# Changing an antibody Fv against an ABM domain-containing protein

The target, a bacterial ABM domain-containing protein: MTVTRINQFKAAAGKEKDLLSFLHSLVPYISSSEGCLSCEVLQSKDNLDDFVVLEKWLSEESHQKSVENYPKENMQAAMALFAAPPKGGFFQS

The starting Fv, with VH and VL each numbered sequentially: VH: EVQLVQSGAEVKKPGSSVKVSCKASGYTYGFSFISWVRQAPGQGLEWMGEIFDFFSVTYYAQKFQGRVTITADESTSTAYMELSSLRSEDTAVYYCARLEVSPDYQSIYWGQGTLVTVSS VL: NFMLTQPHSVSESPGKTVTISCTRSSGRFHDKDVQWYQQRPGSAPTTVIYRRKPNPSGVPDRFSGSIDSSSNSASLTISGLKTEDEADYYCQSLPNPKTPSVFGGGTKLTVL

Predicted structure:
């Protein structure tokens, strides 16, 4: 069954542009991953430090494999851009 | 500052399993790497595996593949390591270590360690 | 698939500078950050170097880490050596995603 992954991020003070740039840099990787149907980066109109990444996948397993293959070094480096731990989960219609 | 508190020492028989917990306190989060490292008496540090708790993605050392299971419960800020089919050579202190990255600092914090003794 | 080699022991007098080496057996070391841990007898390890800078909270500036790509090694340097620095020291390297994390064998530092 297809699933939607929704991830919410809050940028650290002064890191809004850096976080946006990082999230956009993920789109080619996520979109080319096996089982990815779509990937979109959204920024809140009211709070410019709030972001959402909206992903559609053929399965949770496809998403899991994409995460497993992403370089840990890049993920660790991105953690410095957040004001708080991101939130995320899977949804279905 | 994050503190990691592990479950208490255990004495186990060969062939049984042990499950060690590692609870983070003083900080609420769900986007970190939690590693499990053991140290046999008089020996060095040995990496067993890790979990990225946000995605529940695990990585295991080949030596422990099939015997170790690492999990995390984000709602309680607790990670677990379960080691099955215990042998006497599994007697060690088991540590959790948690990567913390914030705008102000980056480090790895260690739990106090859990002694697991495997004896008949 | 690599090892990190450390000297088994080093010793130096108080006030002096000591350097502990960590040499990678294969693959390029300079492309990866290194962590260093201090472990006093009977205690859990503590992190003294995470990647490069800044030092973790509570770790004095006299502890520093470096990487030498020409020798494929990392070094922990402790200046102004104090008796409280007597401990075991471990290096660790971050692997590629599918490679297990690797610790060095550890170095016992004696302050004489």
């Amino acid at each position: 069954m297809t699933v939607t992954r929704i991830n919410q991020f809050k940028a650290a003070a002064g890191k809004e542009k850096d976080l946006l740039s990082f999230l956009h840099s993920l789109v080619p990787y996520i979109s080319s991953s096996e089982g990815c149907l779509s990937c979109e980066v959204l920024q809140s109109k009211d709070n410019l430090d709030d972001f959402v990444v909206l992903e559609k996948w053929l399965s949770e397993e496809s998403h899991q494999k994409s995460v497993e293959n992403y370089p840990k070094e890049n993920m660790q480096a991105a953690m410095a851009l957040f004001a708080a731990p991101p939130k995320g989960g899977f949804f279905q219609s | 500052e994050v503190q990691l508190v592990q479950s208490g020492a255990e004495v186990k028989k060969p062939g049984s399993s042990v499950k060690v917990s590692c609870k983070a306190s003083g900080y609420t989060y769900g986007f970190s790497f939690i590693s499990w490292v053991r140290q046999a008496p008089g020996q060095g540090l040995e990496w067993m595996g890790e979990i990225f708790d946000f995605f529940s993605v695990t990585y295991y050392a080949q030596k422990f593949q099939g015997r170790v299971t690492i999990t995390a419960d984000e709602s309680t800020s607790t990670a677990y390591m379960e080691l099955s089919s215990l042998r006497s050579e599994d007697t060690a202190v088991y540590y959790c270590a948690r990567l913390e990255v914030s705008p102000d600092y980056q480090s790895i914090y260690w739990g106090q360690g859990t002694l697991v003794t495997v004896s008949s | 698939n690599f090892m990190l080699t450390q000297p088994h022991s080093v010793s130096e007098s108080p006030g002096k500078t000591v350097t502990i080496s960590c040499t990678r057996s294969s693959g390029r070391f300079h492309d990866k950050d290194v962590q260093w841990y201090q472990q006093r007898p009977g205690s859990a390890p503590t992190t003294v170097i995470y990647r490069r800078k800044p030092n973790p909270s509570g770790v004095p500036d006299r502890f520093s880490g470096s990487i030498d790509s020409s020798s494929n090694s990392a070094s922990l340097t402790i200046s102004g050596l104090k008796t409280e620095d007597e401990a075991d020291y471990y290096c660790q390297s971050l692997p590629n995603p599918k490679t297990p994390s690797v610790f060095g064998g550890g170095t016992k530092l004696t302050v004489l």

All structures and binding outcomes here are computed predictions, not laboratory measurements.

## Trial 1: VH Y27→F/F31→V/S102→N

VH F31, in CDR-H1, lies against target M75, M79, F82 and P86. VH S102 grazes target A80, and VH Y27 makes no steady contact. Does the Fv bind better with Y27→F/F31→V/S102→N?

No, it is predicted to bind far worse, so the start remains the working design. No reliable pose emerges. Valine may be too short for that hydrophobic patch, though the three changes cannot be separated.

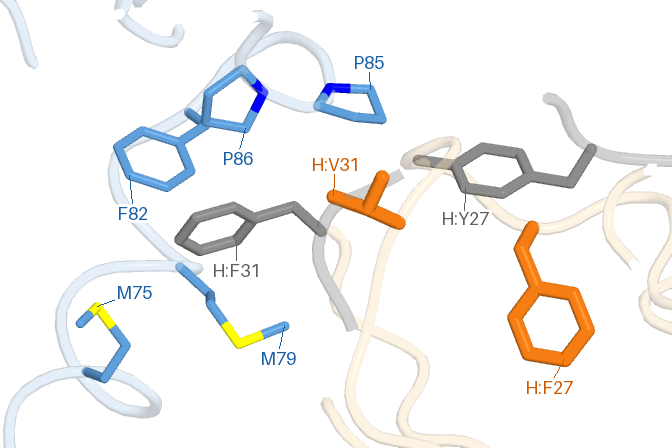
VH F31→V/Y27→F on the earlier pose, with old side chains gray, new ones orange, and target M75, M79, F82, P85 and P86 blue. The close-ups each come from a single predicted structure, whose polar contacts are dashed; a bond that most other predictions lack is treated as absent in the text.

## Trial 2: VH F31→M

Flexible methionine replaces the VH F31 ring against target M75, M79, F82 and P86. Does F31→M do anything to binding at all?

Yes, it weakens predicted binding and is dropped. The Fv's placement becomes uncertain, suggesting that hydrophobic character alone is not enough in the present surroundings.

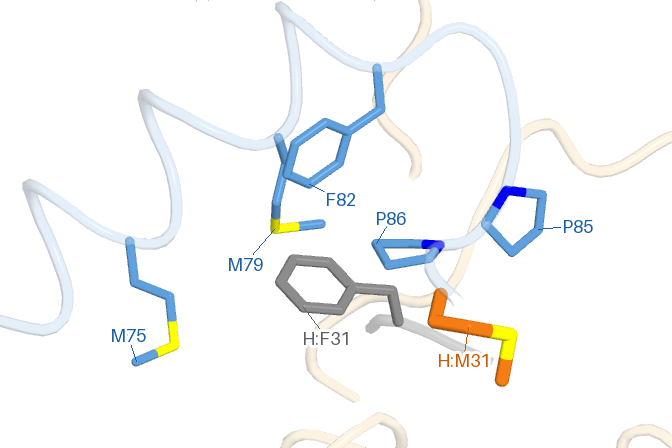
VH F31→M beside target M75, M79, F82, P85 and P86.

## Trial 3: VH Y27→L

VH Y27 sits in CDR-H1 without a lasting target contact. Does Y27→L compromise binding?

Yes, modelled binding is compromised, and tyrosine stays. The variant has no dependable pose. Contacts do not explain the loss, but the ring may support the loop's shape.

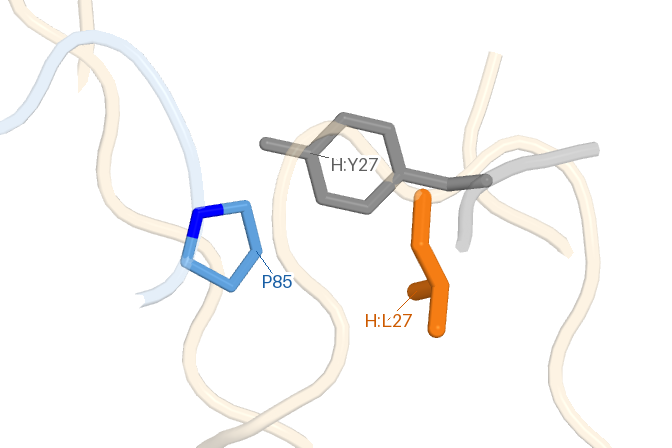
VH Y27→L on the earlier pose, near target P85.

## Trial 4: VH F33→Y

VH F33, in CDR-H1, rests on the helical target residues K72 and Q76. Which better describes the F33→Y variant: a stronger binder than the working design, or a weaker one?

A stronger binder, by prediction, and the change is kept. Tyrosine meets the same two residues. Its hydroxyl probably suits these polar neighbors while the ring preserves the packing.

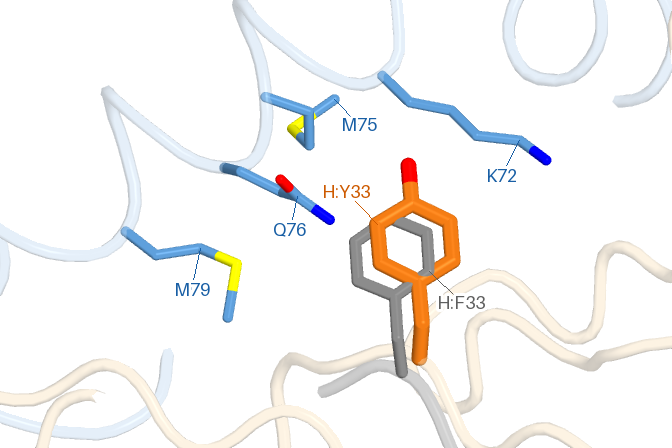
VH F33→Y with target K72, M75, Q76 and M79.

## Trial 5: VH Y29→M/F52→T/V57→L

VH Y29 touches target A84 and P85. In CDR-H2, VH F52 meets target M75, and VH V57 meets target V67 and E68. Which word fits binding after Y29→M/F52→T/V57→L: stronger or weaker?

Weaker, by a large predicted margin, so all three are discarded. No convincing complex forms. Losing two rings may remove too much packing surface.

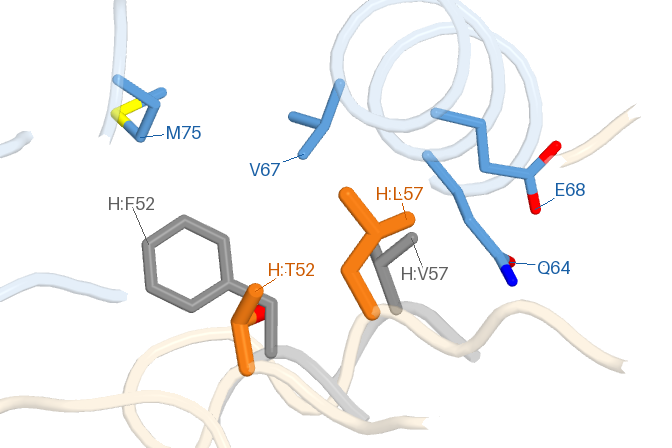
VH V57→L/F52→T on the earlier pose, with target Q64, V67, E68 and M75.

## Trial 6: VH V101→I

VH V101, in CDR-H3, sits against target M79 and A80. Where does the V101→I variant, one carbon larger, stand relative to the working design?

Far behind in predicted binding, so valine stays. The pose is unresolved. The extra bulk may be hard to accommodate with the interface arranged as it is.

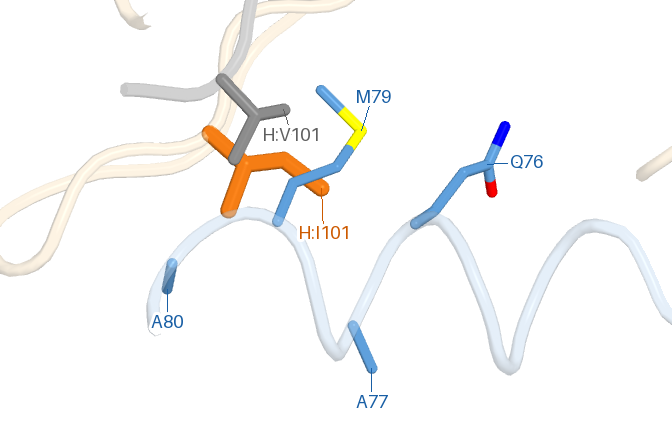
VH V101→I beside target Q76, A77, M79 and A80.

## Trial 7: VH Y29→T/S32→T/Y59→N

VH Y29 contacts target A84 and P85, VH S32 brushes target M79, and VH Y59 leans on target E68. Does the Fv bind better with Y29→T/S32→T/Y59→N?

No, computed binding is far worse, and the set is dropped. The Fv cannot be placed reliably. Small polar side chains probably fail to cover the surface that the two tyrosines reach.

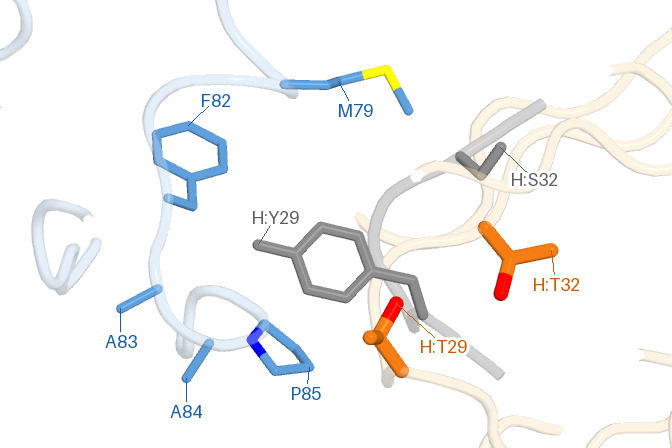
VH Y29→T/S32→T on the earlier pose, near target M79, A84 and P85.

## Trial 8: VH Y33→W

VH Y33 lies along target K72 and Q76. Does enlarging its ring with Y33→W affect binding at all?

Yes, it greatly weakens predicted binding, so tyrosine remains. No clear pose results. Since phenylalanine and tyrosine both fit here, the double ring is probably too bulky.

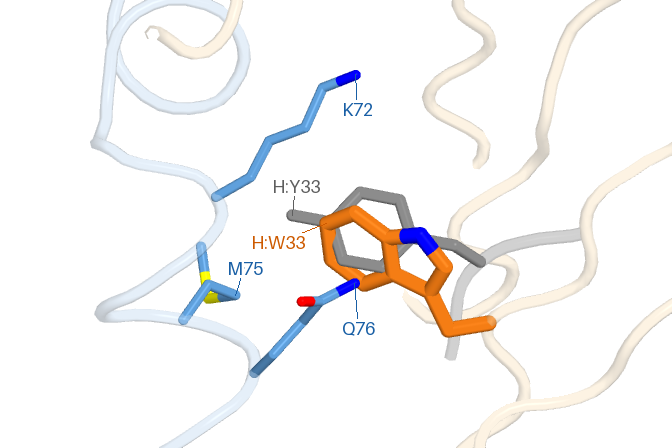
VH Y33→W with target K72, M75 and Q76.

## Trial 9: VH F52→L/V101→I

VH F52 touches target M75, while VH V101 touches target M79 and A80. Does F52→L/V101→I compromise binding?

It doesn't; it strengthens modelled binding, and both changes are kept. VH L52 retains target M75, and VH I101 adds target Q76. VH Y33 trades target Q76 for M75, which VH F55 now also reaches, and VL Y50 gains a hydrogen bond to target Q76. Since V101→I alone does badly, the smaller leucine may let the interface shift to accommodate isoleucine.

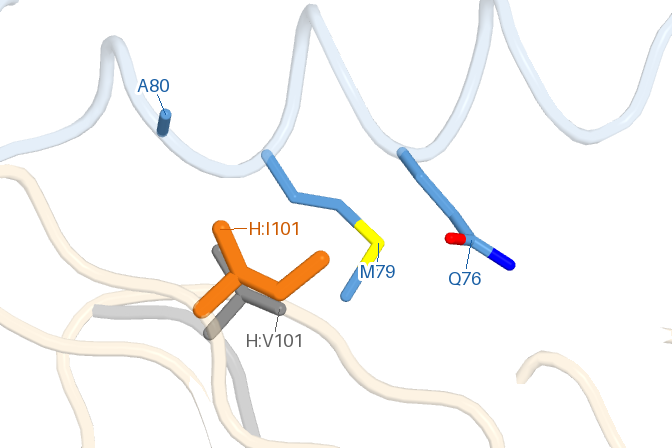
VH V101→I against target Q76, M79 and A80.

## Trial 10: VH T28→S/Y29→F/F55→A

VH T28 skims target P85, VH Y29 shares a backbone hydrogen bond with target A84, and VH F55 covers target V67 and M75. Is binding stronger or weaker with T28→S/Y29→F/F55→A?

Much weaker in the prediction, and none is kept. The pose is uncertain. Removing the VH F55 ring plausibly leaves a hydrophobic gap, although that change is not tested alone.

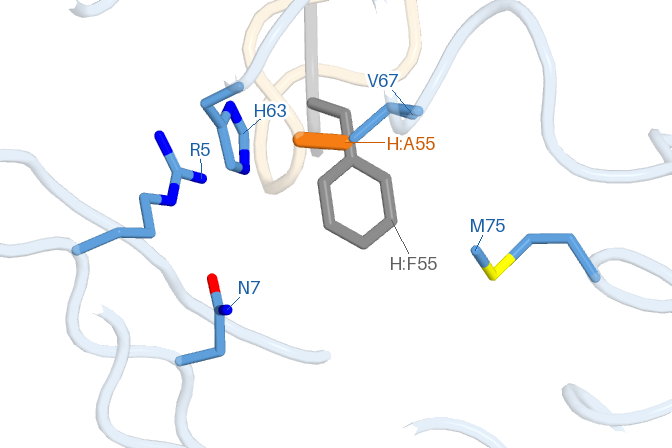
VH F55→A with target R5, N7, H63, V67 and M75.

## Trial 11: VH F31→M

VH F31 still contacts target M75, M79, F82 and P86, now in a design carrying VH Y33, L52 and I101. Where does the F31→M variant stand relative to this working design?

Ahead in predicted binding, so methionine is adopted. It keeps all four contacts, while VL P97 loses one with target K72. Contacts do not explain the reversal from trial 2; a flexible chain may suit the rearranged packing around target M75.

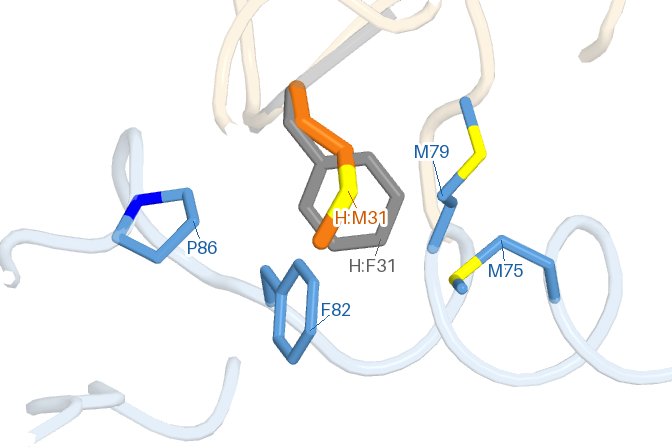
VH F31→M among target M75, M79, F82 and P86.

## Trial 12: VH I34→V

VH I34, in CDR-H1, has no consistent contact with the target. Where does I34→V leave the Fv relative to the working design?

Far behind in computed binding, so isoleucine stays. No trustworthy pose appears. With no direct contact to lose, the cause may be looser packing beneath the loop.

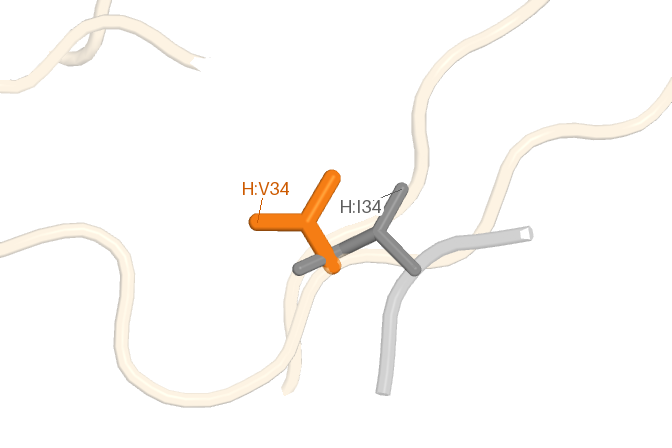
VH I34→V, with no target residue close enough to draw.

## Trial 13: VH Y33→T and VL N96→E/P97→D

VH Y33 contacts target K72, M75 and M79. In CDR-L3, VL N96 grazes target K72, and VL P97 rests on target Y70 and P71. Does the Fv bind better with Y33→T/N96→E/P97→D?

No, it is expected to bind far worse, and the set is rejected. The complex is poorly defined. Threonine may lose the ring's packing, and two new acids near target E68 could add repulsion.

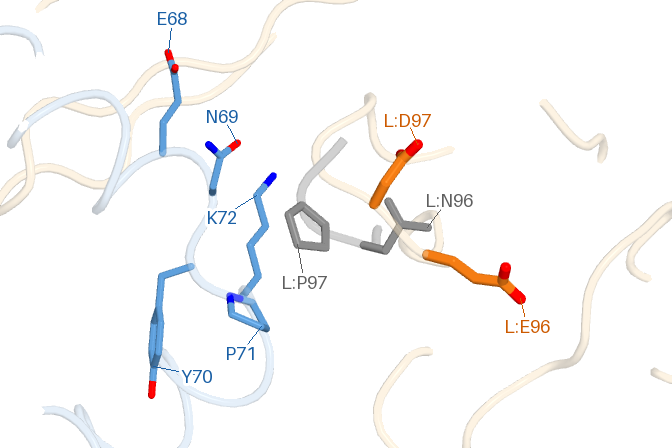
VL P97→D/N96→E on the earlier pose, beside target E68 through K72.

## Trial 14: VH L99→P

VH L99, in CDR-H3, presses against target Q76. Does L99→P do anything to binding?

Yes, it sharply weakens predicted binding, so leucine stays. The Fv finds no settled placement. Proline restricts the backbone and lacks an amide hydrogen, so it may distort the loop as well as shorten its reach.

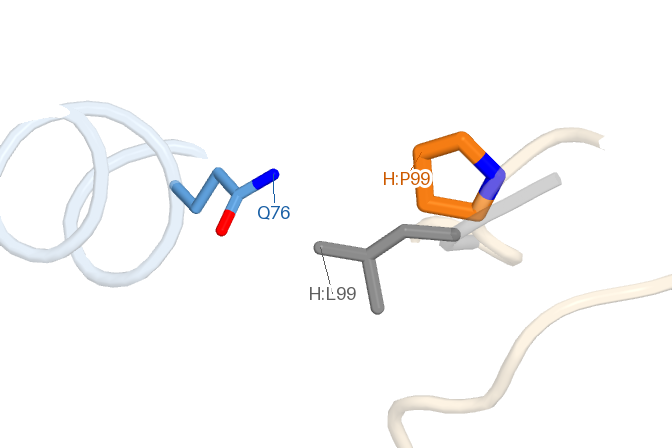
VH L99→P beside target Q76.

## Trial 15: VH T28→Y/G30→D/E50→D

VH T28 lightly touches target P85, and VH G30 skirts target A84, P85 and P86. VH E50, in CDR-H2, forms a salt bridge with target K72. Does T28→Y/G30→D/E50→D compromise binding?

Yes, modelled binding suffers severely, and all three are dropped. There is no reliable pose. Larger residues may crowd the target loop, and the shorter acid may strain the salt bridge.

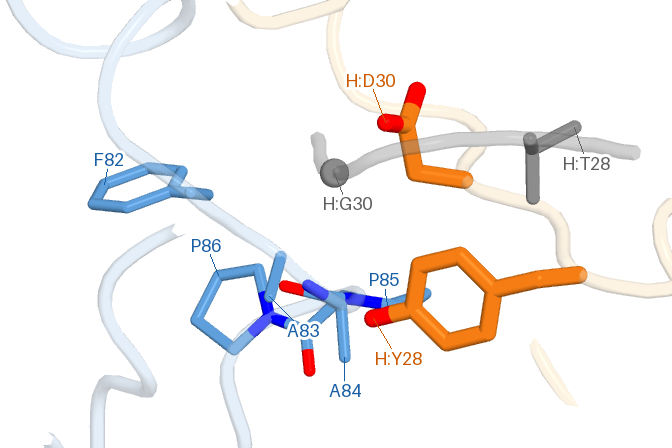
VH G30→D/T28→Y on the earlier pose, beside target F82 through P86.

## Trial 16: VL P95→L/P97→S/T99→N

In CDR-L3, VL P95 meets target K72, VL P97 meets target Y70 and P71, and VL T99 has no steady contact. Is the P95→L/P97→S/T99→N variant a stronger binder than the working design, or a weaker one?

A stronger predicted binder, and all three are kept. VL S97 hydrogen-bonds to the backbone of target E68, while VH Y59 loses its bond there. VL L95 only grazes target K72, and VL N99 makes no lasting contact. Replacing two prolines may let the loop settle differently, but no single change can be credited.

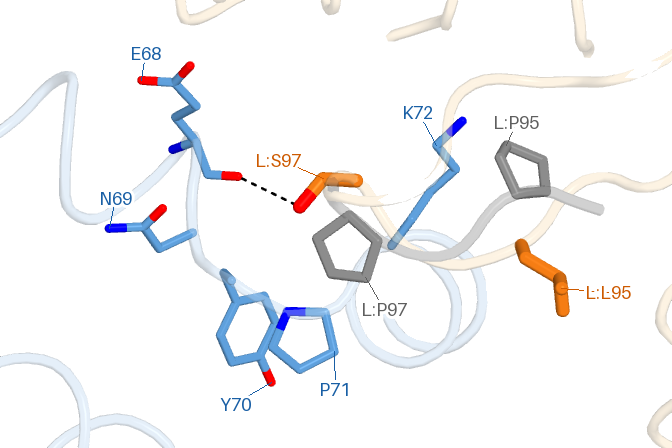
VL P97→S/P95→L beside target E68 through K72.

## Trial 17: VH E50→D and VL L95→E

VH E50 pairs with the charge of target K72, which VL L95 just brushes. Which word fits binding after E50→D/L95→E: stronger or weaker?

Weaker, by a wide computed margin, and neither is kept. The pose is unresolved. Aspartate may fall short of the lysine, and a second acid need not compensate. Both variants with VH E50→D fare badly, though neither isolates it.

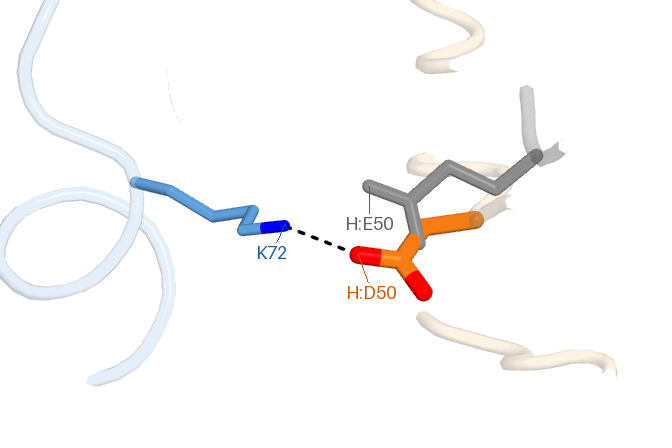
VH E50→D with target K72.

## The final design and what this target wants

The best design comes from trial 16 and carries VH F31→M/F33→Y/F52→L/V101→I and VL P95→L/P97→S/T99→N. It is predicted to bind far better than the start, with a confidently modelled interface.

Its sequence: VH: EVQLVQSGAEVKKPGSSVKVSCKASGYTYGMSYISWVRQAPGQGLEWMGEILDFFSVTYYAQKFQGRVTITADESTSTAYMELSSLRSEDTAVYYCARLEISPDYQSIYWGQGTLVTVSS VL: NFMLTQPHSVSESPGKTVTISCTRSSGRFHDKDVQWYQQRPGSAPTTVIYRRKPNPSGVPDRFSGSIDSSSNSASLTISGLKTEDEADYYCQSLLNSKNPSVFGGGTKLTVL

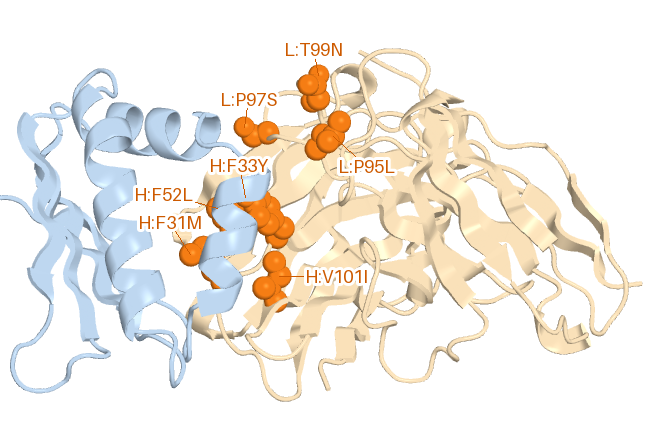
The final complex, with the target pale blue, the Fv pale orange and side chains that differ from the start as orange spheres.

The predictions favor closely fitted hydrophobic side chains around target M75 and M79, supplied by VH M31, L52, F55 and I101. At VH 33, where this patch meets polar target K72 and Q76, they prefer tyrosine to phenylalanine or tryptophan. VH F54, never varied, extends the packing to target N7 and P86 through G88.

Polar contacts surround this core in the model. VH E50 pairs with target K72, VL Y50 and R51 hydrogen-bond to target Q76, and VH Y29 and VL S97 bond to the target backbone at A84 and E68, respectively.

The predictions disfavor proline at VH 99 and the trimming of VH Y27 or I34, although those two make no steady target contact. They also disfavor combinations that shorten VH E50 or swap interface rings for small side chains. Even conservative changes depend on their surroundings: VH F31→M and V101→I each lower predicted binding in one setting, yet both belong to the best design.